# Changing a nanobody against a sigma-70 region 4 domain protein

The target is an RNA polymerase sigma-70 region 4 domain-containing protein from the Patescibacteria group.

Target sequence: MSSKANKTVGYLLSLIKSSDKLNAREKDILTGRIKGETLKKIGKRYEVTAERIRQKEEEAILKLKKNIYQLILFSKLDNKINK

Starting nanobody, numbered sequentially rather than by an antibody scheme: EVQLLESGGGLVQAGDSLRLSCAASGRTSSITNMGWFRQAPGKEREFVAAINLLIDSTYYADSVKGRFTISRDNAKNTVYLQMNSLKPEDTAIYYCAASTSLAVRRAQFKAYYRYWGQGTQVTVSS

Predicted complex (target, then binder):
């Protein structure tokens, strides 16, 4: 169970890092959240409210969802070609 | 704001199956994980199963592994818990839960989940 969760985190971190659709702030917010940082802590870093960070996280999650769908399709094709 | 509505609970006999549903409505776009918890009389609310909605990875408590299956329907923002080979010890109120956090390692903990349904009773008679 924890091993499967660790793989999920690793995969998500890799997708965030490699995304060309997320800007640096969006990547930092999502990375911090996946690592367990609070909205308040991130908000203090960017001098905005926790609610503003939550809104930015929501927007970035939508962008990430679109990227993940495309990458799942690539992963299925890659498995057929490369094993 | 997210609302969760469970359905599908009931009274069954040991060995029977039940399928629970949880419909999410409202601001569902930020939900990253959904799961099921249960609470038997006199006990703490305990983790049952969760699904990561980003990559469809699933997680189960050891006590239900192999008997319960969590799944989802993307078109309806609905998550299901298929419960097979039910035992009297599965008797509990089952709660649907949703999280907007990417801290997915915490998905077995109730504090990870921001939104909760009202629960649906499952009673398994011996």
């Amino acid at each position: 169970m924890s091993s499967k969760a660790n793989k999920t985190v690793g995969y998500l971190l890799s997708l965030i890092k490699s995304s060309d659709k997320l800007n640096a702030r969006e990547k930092d917010i999502l990375t911090g959240r996946i690592k367990g940082e609070t909205l308040k802590k991130i908000g203090k870093r960017y001098e905005v409210t926790a609610e503003r960070i939550r809104q930015k996280e929501e927007e970035a999650i939508l962008k990430l969802k679109k990227n993940i769908y495309q990458l799942i399709l690539f992963s299925k094709l890659d498995n057929k070609i490369n094993k | 704001e997210v609302q969760l509505l469970e359905s599908g609970g009931g009274l069954v006999q040991a060995g029977d199956s039940l399928r629970l549903s949880c419909a999410a409505s409202g601001r569902t776009s930020s939900i990253t994980n959904m799961g099921w918890f249960r609470q038997a009389p006199g006990k703490e609310r305990e983790f049952v199963a969760a699904i990561n909605l980003l990559i469809d990875s699933t997680y189960y408590a050891d006590s239900v592994k192999g008997r319960f299956t969590i799944s989802r329907d993307n078109a309806k923002n609905t998550v299901y818990l298929q419960m097979n080979s039910l035992k009297p010890e599965d008797t509990a109120i089952y709660y649907c839960a949703a999280s907007t956090s990417l801290a997915v390692r915490r998905a077995q903990f109730k504090a990870y989940y921001r939104y909760w349904g009202q629960g649906t009773q499952v009673t398994v008679s011996s």

Every structure and binding outcome described here comes from computation, not experiment.

## Trial 1: T28D and S57T

In this model, T28D in CDR1 and S57T in CDR2 appeared to leave the binder better at binding the target. The starting design had no dependable placement, so there were no old contacts to compare. The new T57 lay against target K4 and hydrogen-bonded to target T8, while D28 only grazed target L62. Threonine's added methyl group may have helped it sit against the helix, but neither change was tested alone. Both were carried forward.

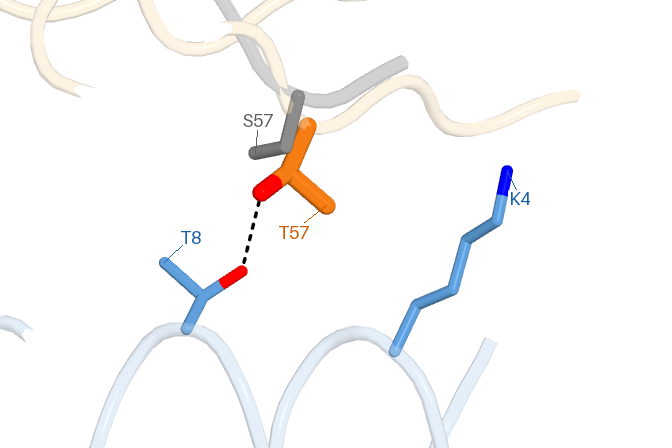
S57T beside target K4 and T8, with the old side chain gray, the new one orange and target residues blue. Here and below, any dashes link polar atoms that lie close in one sampled model; the description keeps to bonds found in a majority of the models.

## Trial 2: I55V

Predicted affinity for the I55V variant went up sharply. In CDR2, I55 had touched target T8 and Y11, whereas the shorter valine met Y11 and L12. Binder N52 now rested against T8, and binder T57 against T8 and Y11. Binder T58 lost its hydrogen bonds to target K4, and binder A103 its packing with target R33. Removing one carbon plausibly let CDR2 settle more snugly along the helix. This became the running best.

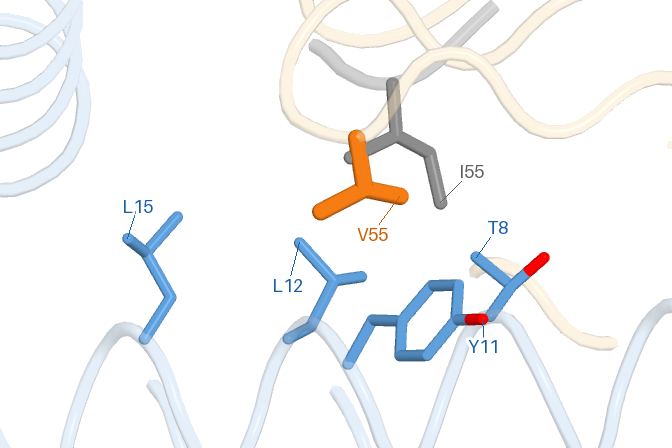
I55V with target T8, Y11, L12 and L15.

## Trial 3: L54F

Against the running best, L54F in CDR2 was computed to be negative for binding. Phenylalanine kept leucine's contacts with target L12, K65 and I68 and also reached L15, and binder T58 regained a backbone hydrogen bond to target K4. However, binder V55 left L12, and T57 stopped nestling against target T8 and Y11. The larger ring seems to have gained its reach by displacing its neighbours. L54 stayed.

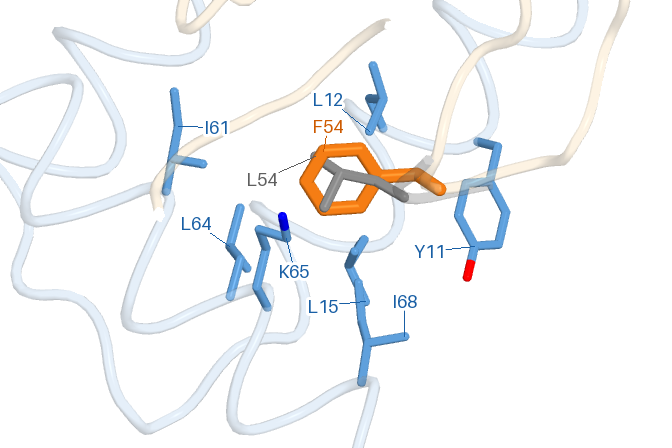
L54F among target Y11, L12, L15, I61, L64, K65 and I68.

## Trial 4: Y59N, R105L and F109S

With Y59N, R105L and F109S applied, binding to the target was presumably enhanced. In CDR2, Y59 had covered target M1, K4, A5 and T8, hydrogen-bonding to T8, and asparagine kept none of this. In CDR3, R105 had hydrogen-bonded to target N6 and touched V9, whereas leucine lay against the nonpolar M1 and V9. Position 109 had no lasting contact before or after.

Binder F47 and Q108 let go of M1, but binder S101 gained a hydrogen bond to target E57, and binder L102 formed a backbone-to-backbone bond with target I34. Better seating of CDR3 may have outweighed the losses, although no single change can take the credit. All three entered the running best.

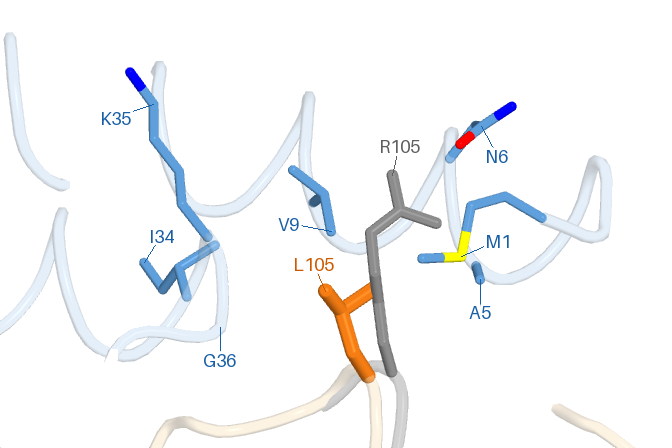
R105L near target M1, A5, N6, V9, I34, K35 and G36.

## Trial 5: S101A

The S101A variant probably bound far less strongly. In CDR3, S101 had hydrogen-bonded to target R33 and E57, and with alanine the binder could no longer be placed reliably. Alanine is serine without its hydroxyl, a group that can both donate and accept hydrogen bonds, so that hydroxyl likely anchored the loop. S101 was retained.

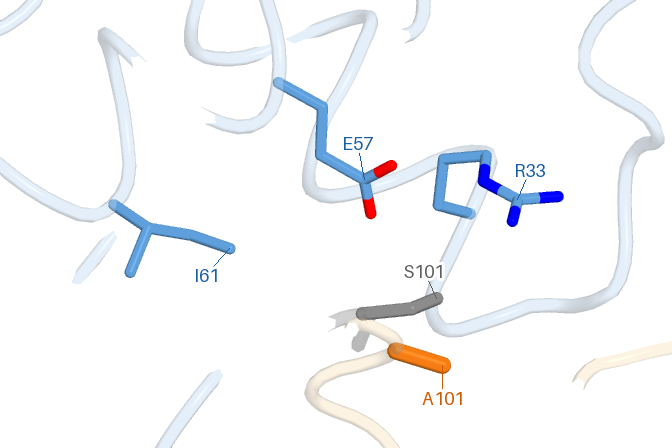
S101A with target R33, E57 and I61.

## Trial 6: V55Y, T57R and R106P

Together, V55Y, T57R and R106P appeared in the model to make the binder much worse at binding, and no trustworthy pose emerged. Binder V55 and T57 had fitted against target T8, Y11 and L12, where larger side chains might crowd the helix. Proline removed a possible repulsion between binder R106 and target R33, but could also have distorted CDR3. These effects could not be separated, and all three changes were dropped.

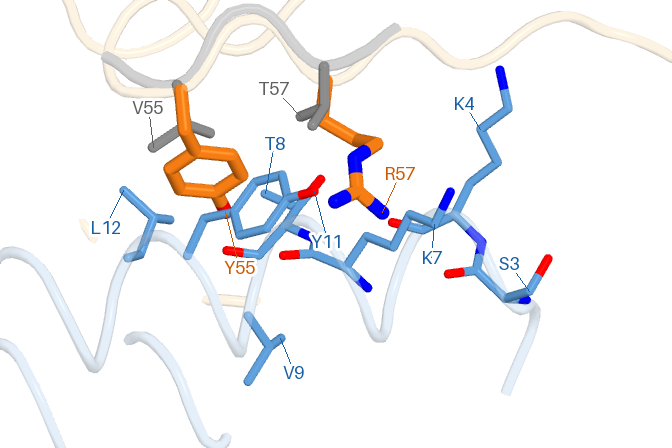
V55Y and T57R laid onto the earlier design's pose, near target K4, T8, Y11 and L12.

## Trial 7: I31L, S101P and A103G

Predicted affinity fell steeply for the variant with I31L, S101P and A103G, whose position on the target became uncertain. Binder I31, in CDR1, had bonded through its backbone to target K65, and binder A103 had only brushed target R33 and E57. Proline removed the S101 hydroxyl, which given trial 5 could have been enough, though the other changes may have contributed. None was kept.

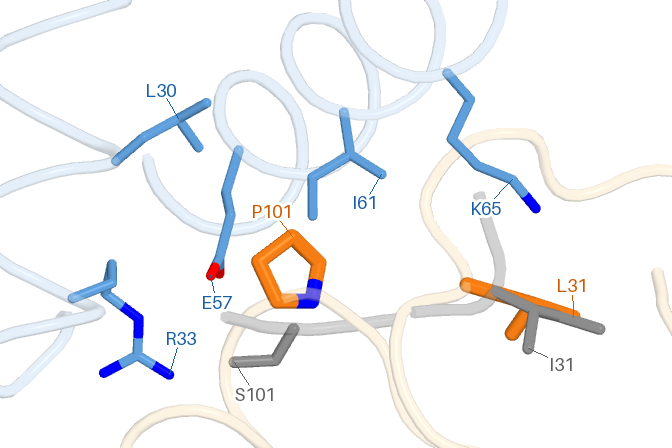
S101P and I31L laid onto the earlier design's pose, with target L30, R33, E57, I61 and K65.

## Trial 8: A107V

Compared with the running best, the computed outcome of A107V was about flat for binding. Neither alanine nor valine at this CDR3 position held a persistent contact, so the extra nonpolar surface had nothing on the target to cover. Binder L105 lost touch with target V9 at no evident cost. The running best kept A107.

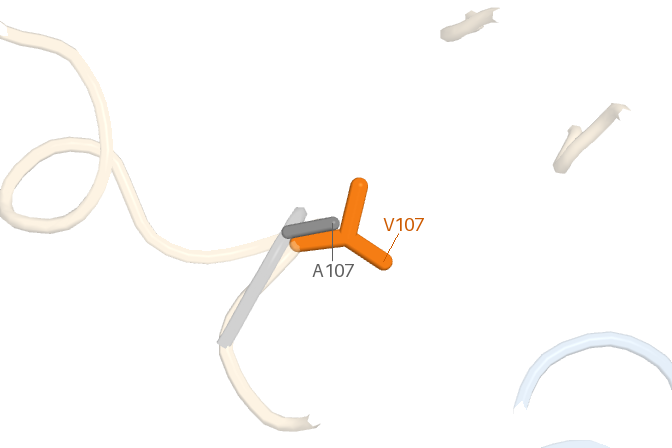
A107V, with no target residue close enough to be drawn.

## Trial 9: V55Y, T100K and A103D

With V55Y, T100K and A103D applied, binding was presumably much reduced, and the model found no convincing arrangement. Tyrosine again replaced the compact valine beside target Y11 and L12. In CDR3, T100 had leaned on and hydrogen-bonded to target E58, and A103 had skimmed target R33 and E57. Lysine might complement E58 in charge but is much longer than threonine, and aspartate might be repelled by E57. The cause remained unresolved, and the variant was discarded.

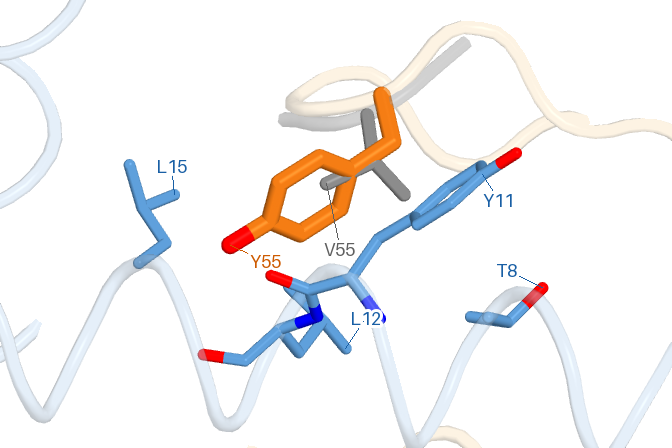
V55Y laid onto the earlier design's pose, with target T8, Y11, L12 and L15.

## Trial 10: S101Y

The S101Y variant probably bound much more weakly. Tyrosine made only glancing contact with target R33 and E57, where serine had hydrogen-bonded. Binder T100 also lost its hold on target E58, and binder S30 came away from target I61. Together with S101A, this suggested that the site needs a hydroxyl close to the backbone, rather than at the end of a bulky ring. Serine stayed.

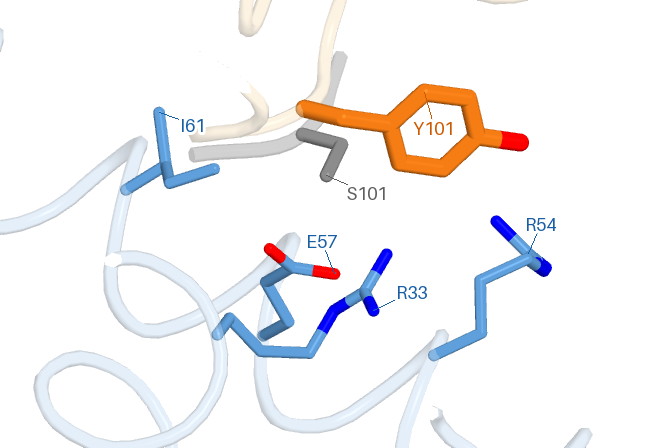
S101Y with target R33, R54, E57 and I61.

## Trial 11: D28E and A103P

In this model, D28E with A103P appeared to leave a far poorer binder, with no credible pose. Binder D28 had only brushed target L62 and K66, and A103 had been similarly slight against R33 and E57, so the old contacts explained little. Glutamate preserves the charge, whereas proline restricts the backbone, making proline the likelier suspect. Neither was adopted.

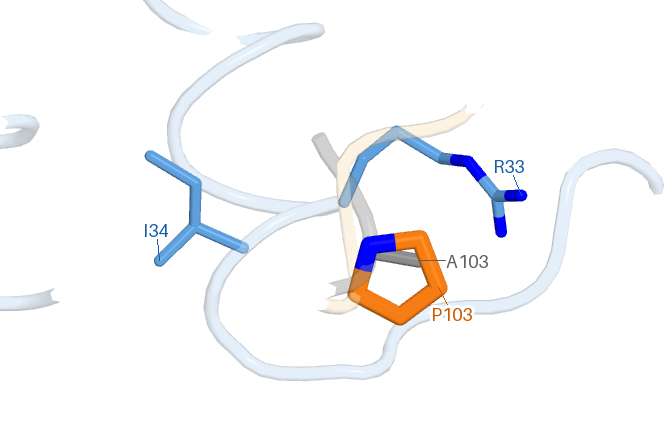
A103P beside target R33 and I34.

## Trial 12: L105F

Predicted affinity for the L105F variant went down. Leucine had lain against target M1 and V9, but phenylalanine met G36 instead. The bonds from binder S101 to target E57 and from binder L102 to the I34 backbone both disappeared. Being nonpolar was apparently not enough, and leucine's shape may have helped position the loop. L105 remained.

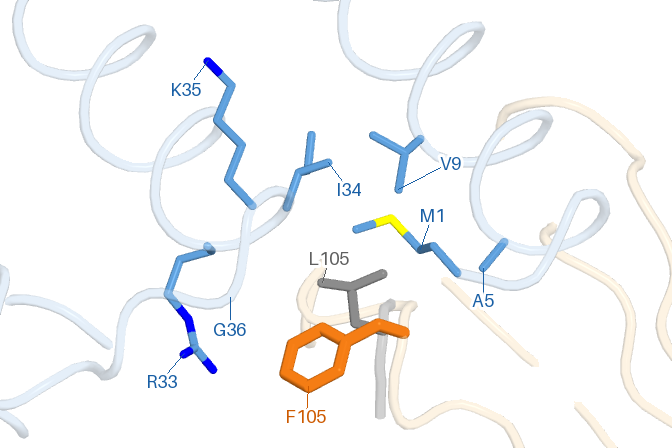
L105F near target M1, A5, V9, R33, I34, K35 and G36.

## Trial 13: T58D and L105S

Relative to the running best, T58D with L105S was computed to be unfavorable for binding. In CDR2, aspartate turned a marginal contact with target K4 into a salt bridge. Serine, however, gave up leucine's contacts with target M1 and V9, and the same S101 and L102 bonds vanished as with L105F. That repetition pointed toward position 105, without proving it responsible. Both changes were set aside.

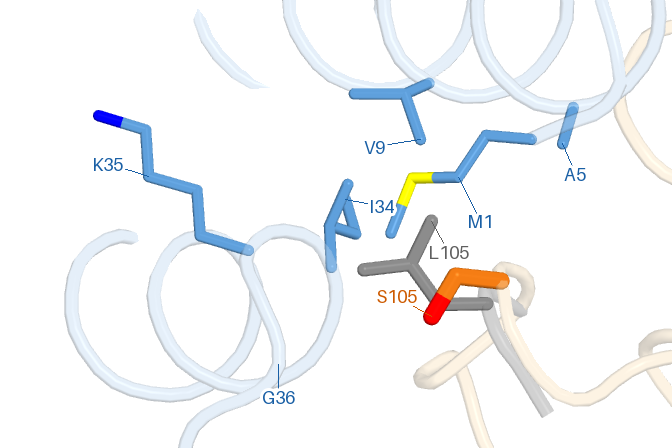
L105S near target M1, A5, V9, I34, K35 and G36.

## Trial 14: L54Y

With L54Y applied, binding was presumably greatly reduced. Leucine had touched target L12 and K65. Tyrosine left L12, lay against L64, K65 and I68, and hydrogen-bonded to the I61 backbone. Binder A103 pressed against target R33, but binder I31 and L102 lost their backbone bonds to target K65 and I34. As with phenylalanine, fitting a ring here seemed to disturb contacts elsewhere. Leucine was kept.

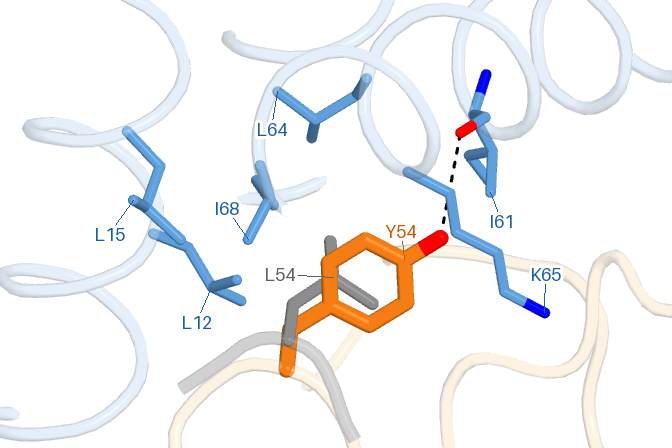
L54Y among target L12, L15, I61, L64, K65 and I68.

## Trial 15: A103P

The variant carrying A103P alone probably bound far less strongly. Proline sat more firmly against target R33 than alanine had, and binder L105 reached target A5. Yet binder L102 lost its contact with target L12 and its backbone bond with I34. Proline's rigid ring may have pulled this neighbour out of place, and the change could account for much of trial 11. A103 stayed.

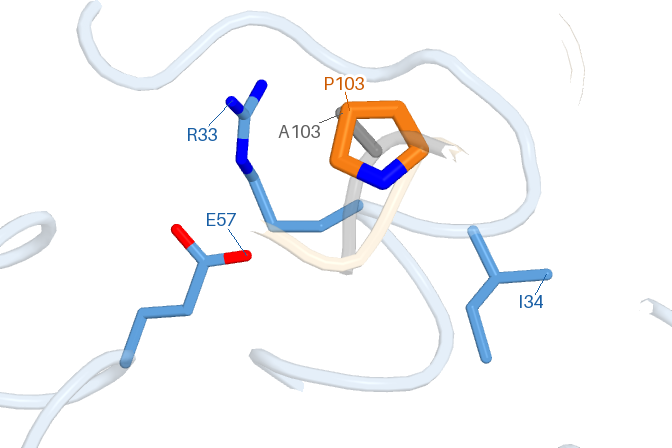
A103P with target R33, I34 and E57.

## Trial 16: I31Q and T58S

I31Q and T58S appeared in the model to leave the binder much worse at binding. Glutamine preserved the backbone bond to target K65, and serine lost only a faint contact with target K4. Further off, binder R106 met target I34 and K35, while binder N52 and V55 left target T8 and L12, respectively, and T57 lost its hydrogen bond to T8. CDR2 seemed to loosen, but the changed residues' own contacts did not explain why. Neither change was kept.

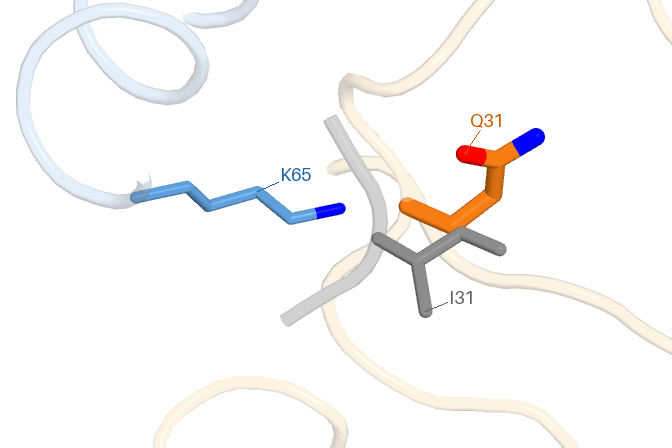
I31Q beside target K65.

## Trial 17: L102M and L105E

Predicted affinity dropped for the variant with L102M and L105E. Methionine kept leucine's contacts with target L12, L30, I34 and I61 and its backbone bond to E57, but lacked the backbone bond with I34. Glutamate touched target V9 but not M1, and binder S101 again lost its bond to E57. Since the earlier replacements of L105 had accompanied the same bond losses, methionine could not be singled out. Both leucines remained.

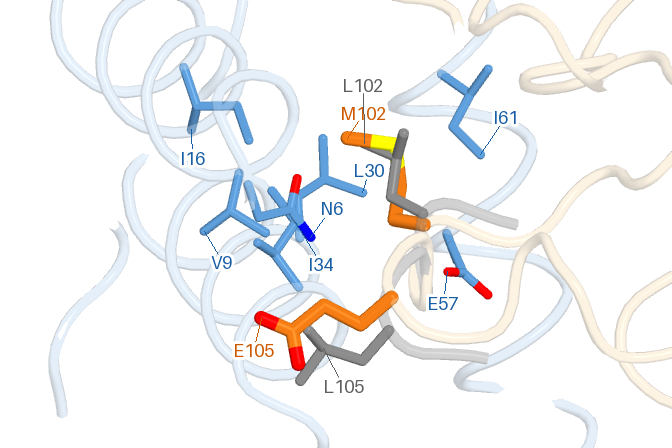
L102M and L105E with target N6, V9, I16, L30, I34, E57 and I61.

## Trial 18: T57K

Against the running best, T57K was computed to be negative for binding. Lysine still touched target Y11 but lost threonine's packing and hydrogen bond with target T8. A long, charged side chain was presumably a poor substitute for a hydroxyl and methyl held close to the helix. T57 was retained.

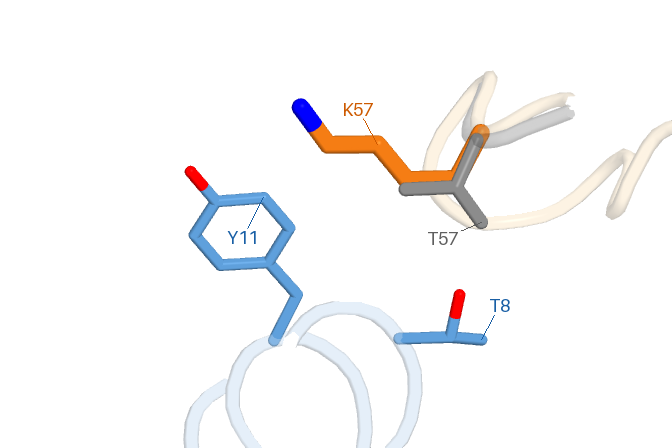
T57K beside target T8 and Y11.

## The final design

The best design overall came from trial 4 and carried T28D, I55V, S57T, Y59N, R105L and F109S. It was predicted to bind far better than the start, with a confidently modelled interface.

Final sequence: EVQLLESGGGLVQAGDSLRLSCAASGRDSSITNMGWFRQAPGKEREFVAAINLLVDTTNYADSVKGRFTISRDNAKNTVYLQMNSLKPEDTAIYYCAASTSLAVLRAQSKAYYRYWGQGTQVTVSS

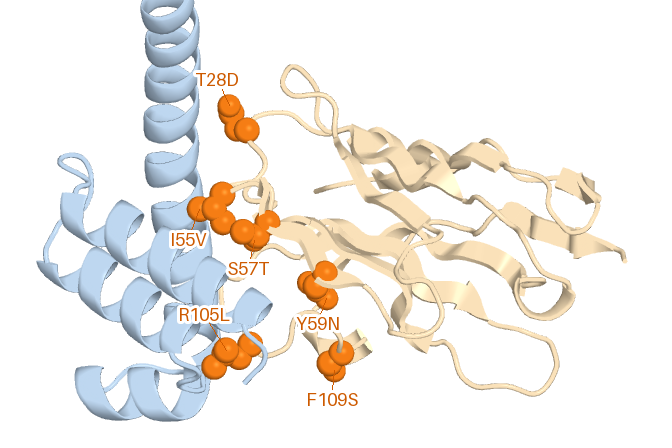
The whole final complex, with the target pale blue, the binder pale orange and side chains that differ from the start as orange spheres.

## What this target wants from a binder

In CDR3, the predictions favor a small hydroxyl at binder position 101 to bridge target R33 and E57, and leucine at 102 to cover target L12, L30, I34 and I61. Beside them, binder T100 and R114 engaged target E58, and binder V104 lay against target T8 and L12. Alanine at 103 and leucine at 105 seemed to help hold the loop in position.

In CDR2, the predictions favor modest side chains along target T8, Y11 and L12: leucine at 54, valine at 55 and threonine at 57. In CDR1, binder S29 and I31 offered backbone bonds to target K65, while S30 and T32 rested against target I61.

The predictions argue against aromatic rings at binder positions 54, 101 and 105, alanine at 101, proline at 103 and lysine at 57. Tyrosine at 55 is also suspect, though it was never tested alone. A new contact often came at the expense of established ones, so the modelled interface rewarded side chains that let their neighbours stay seated.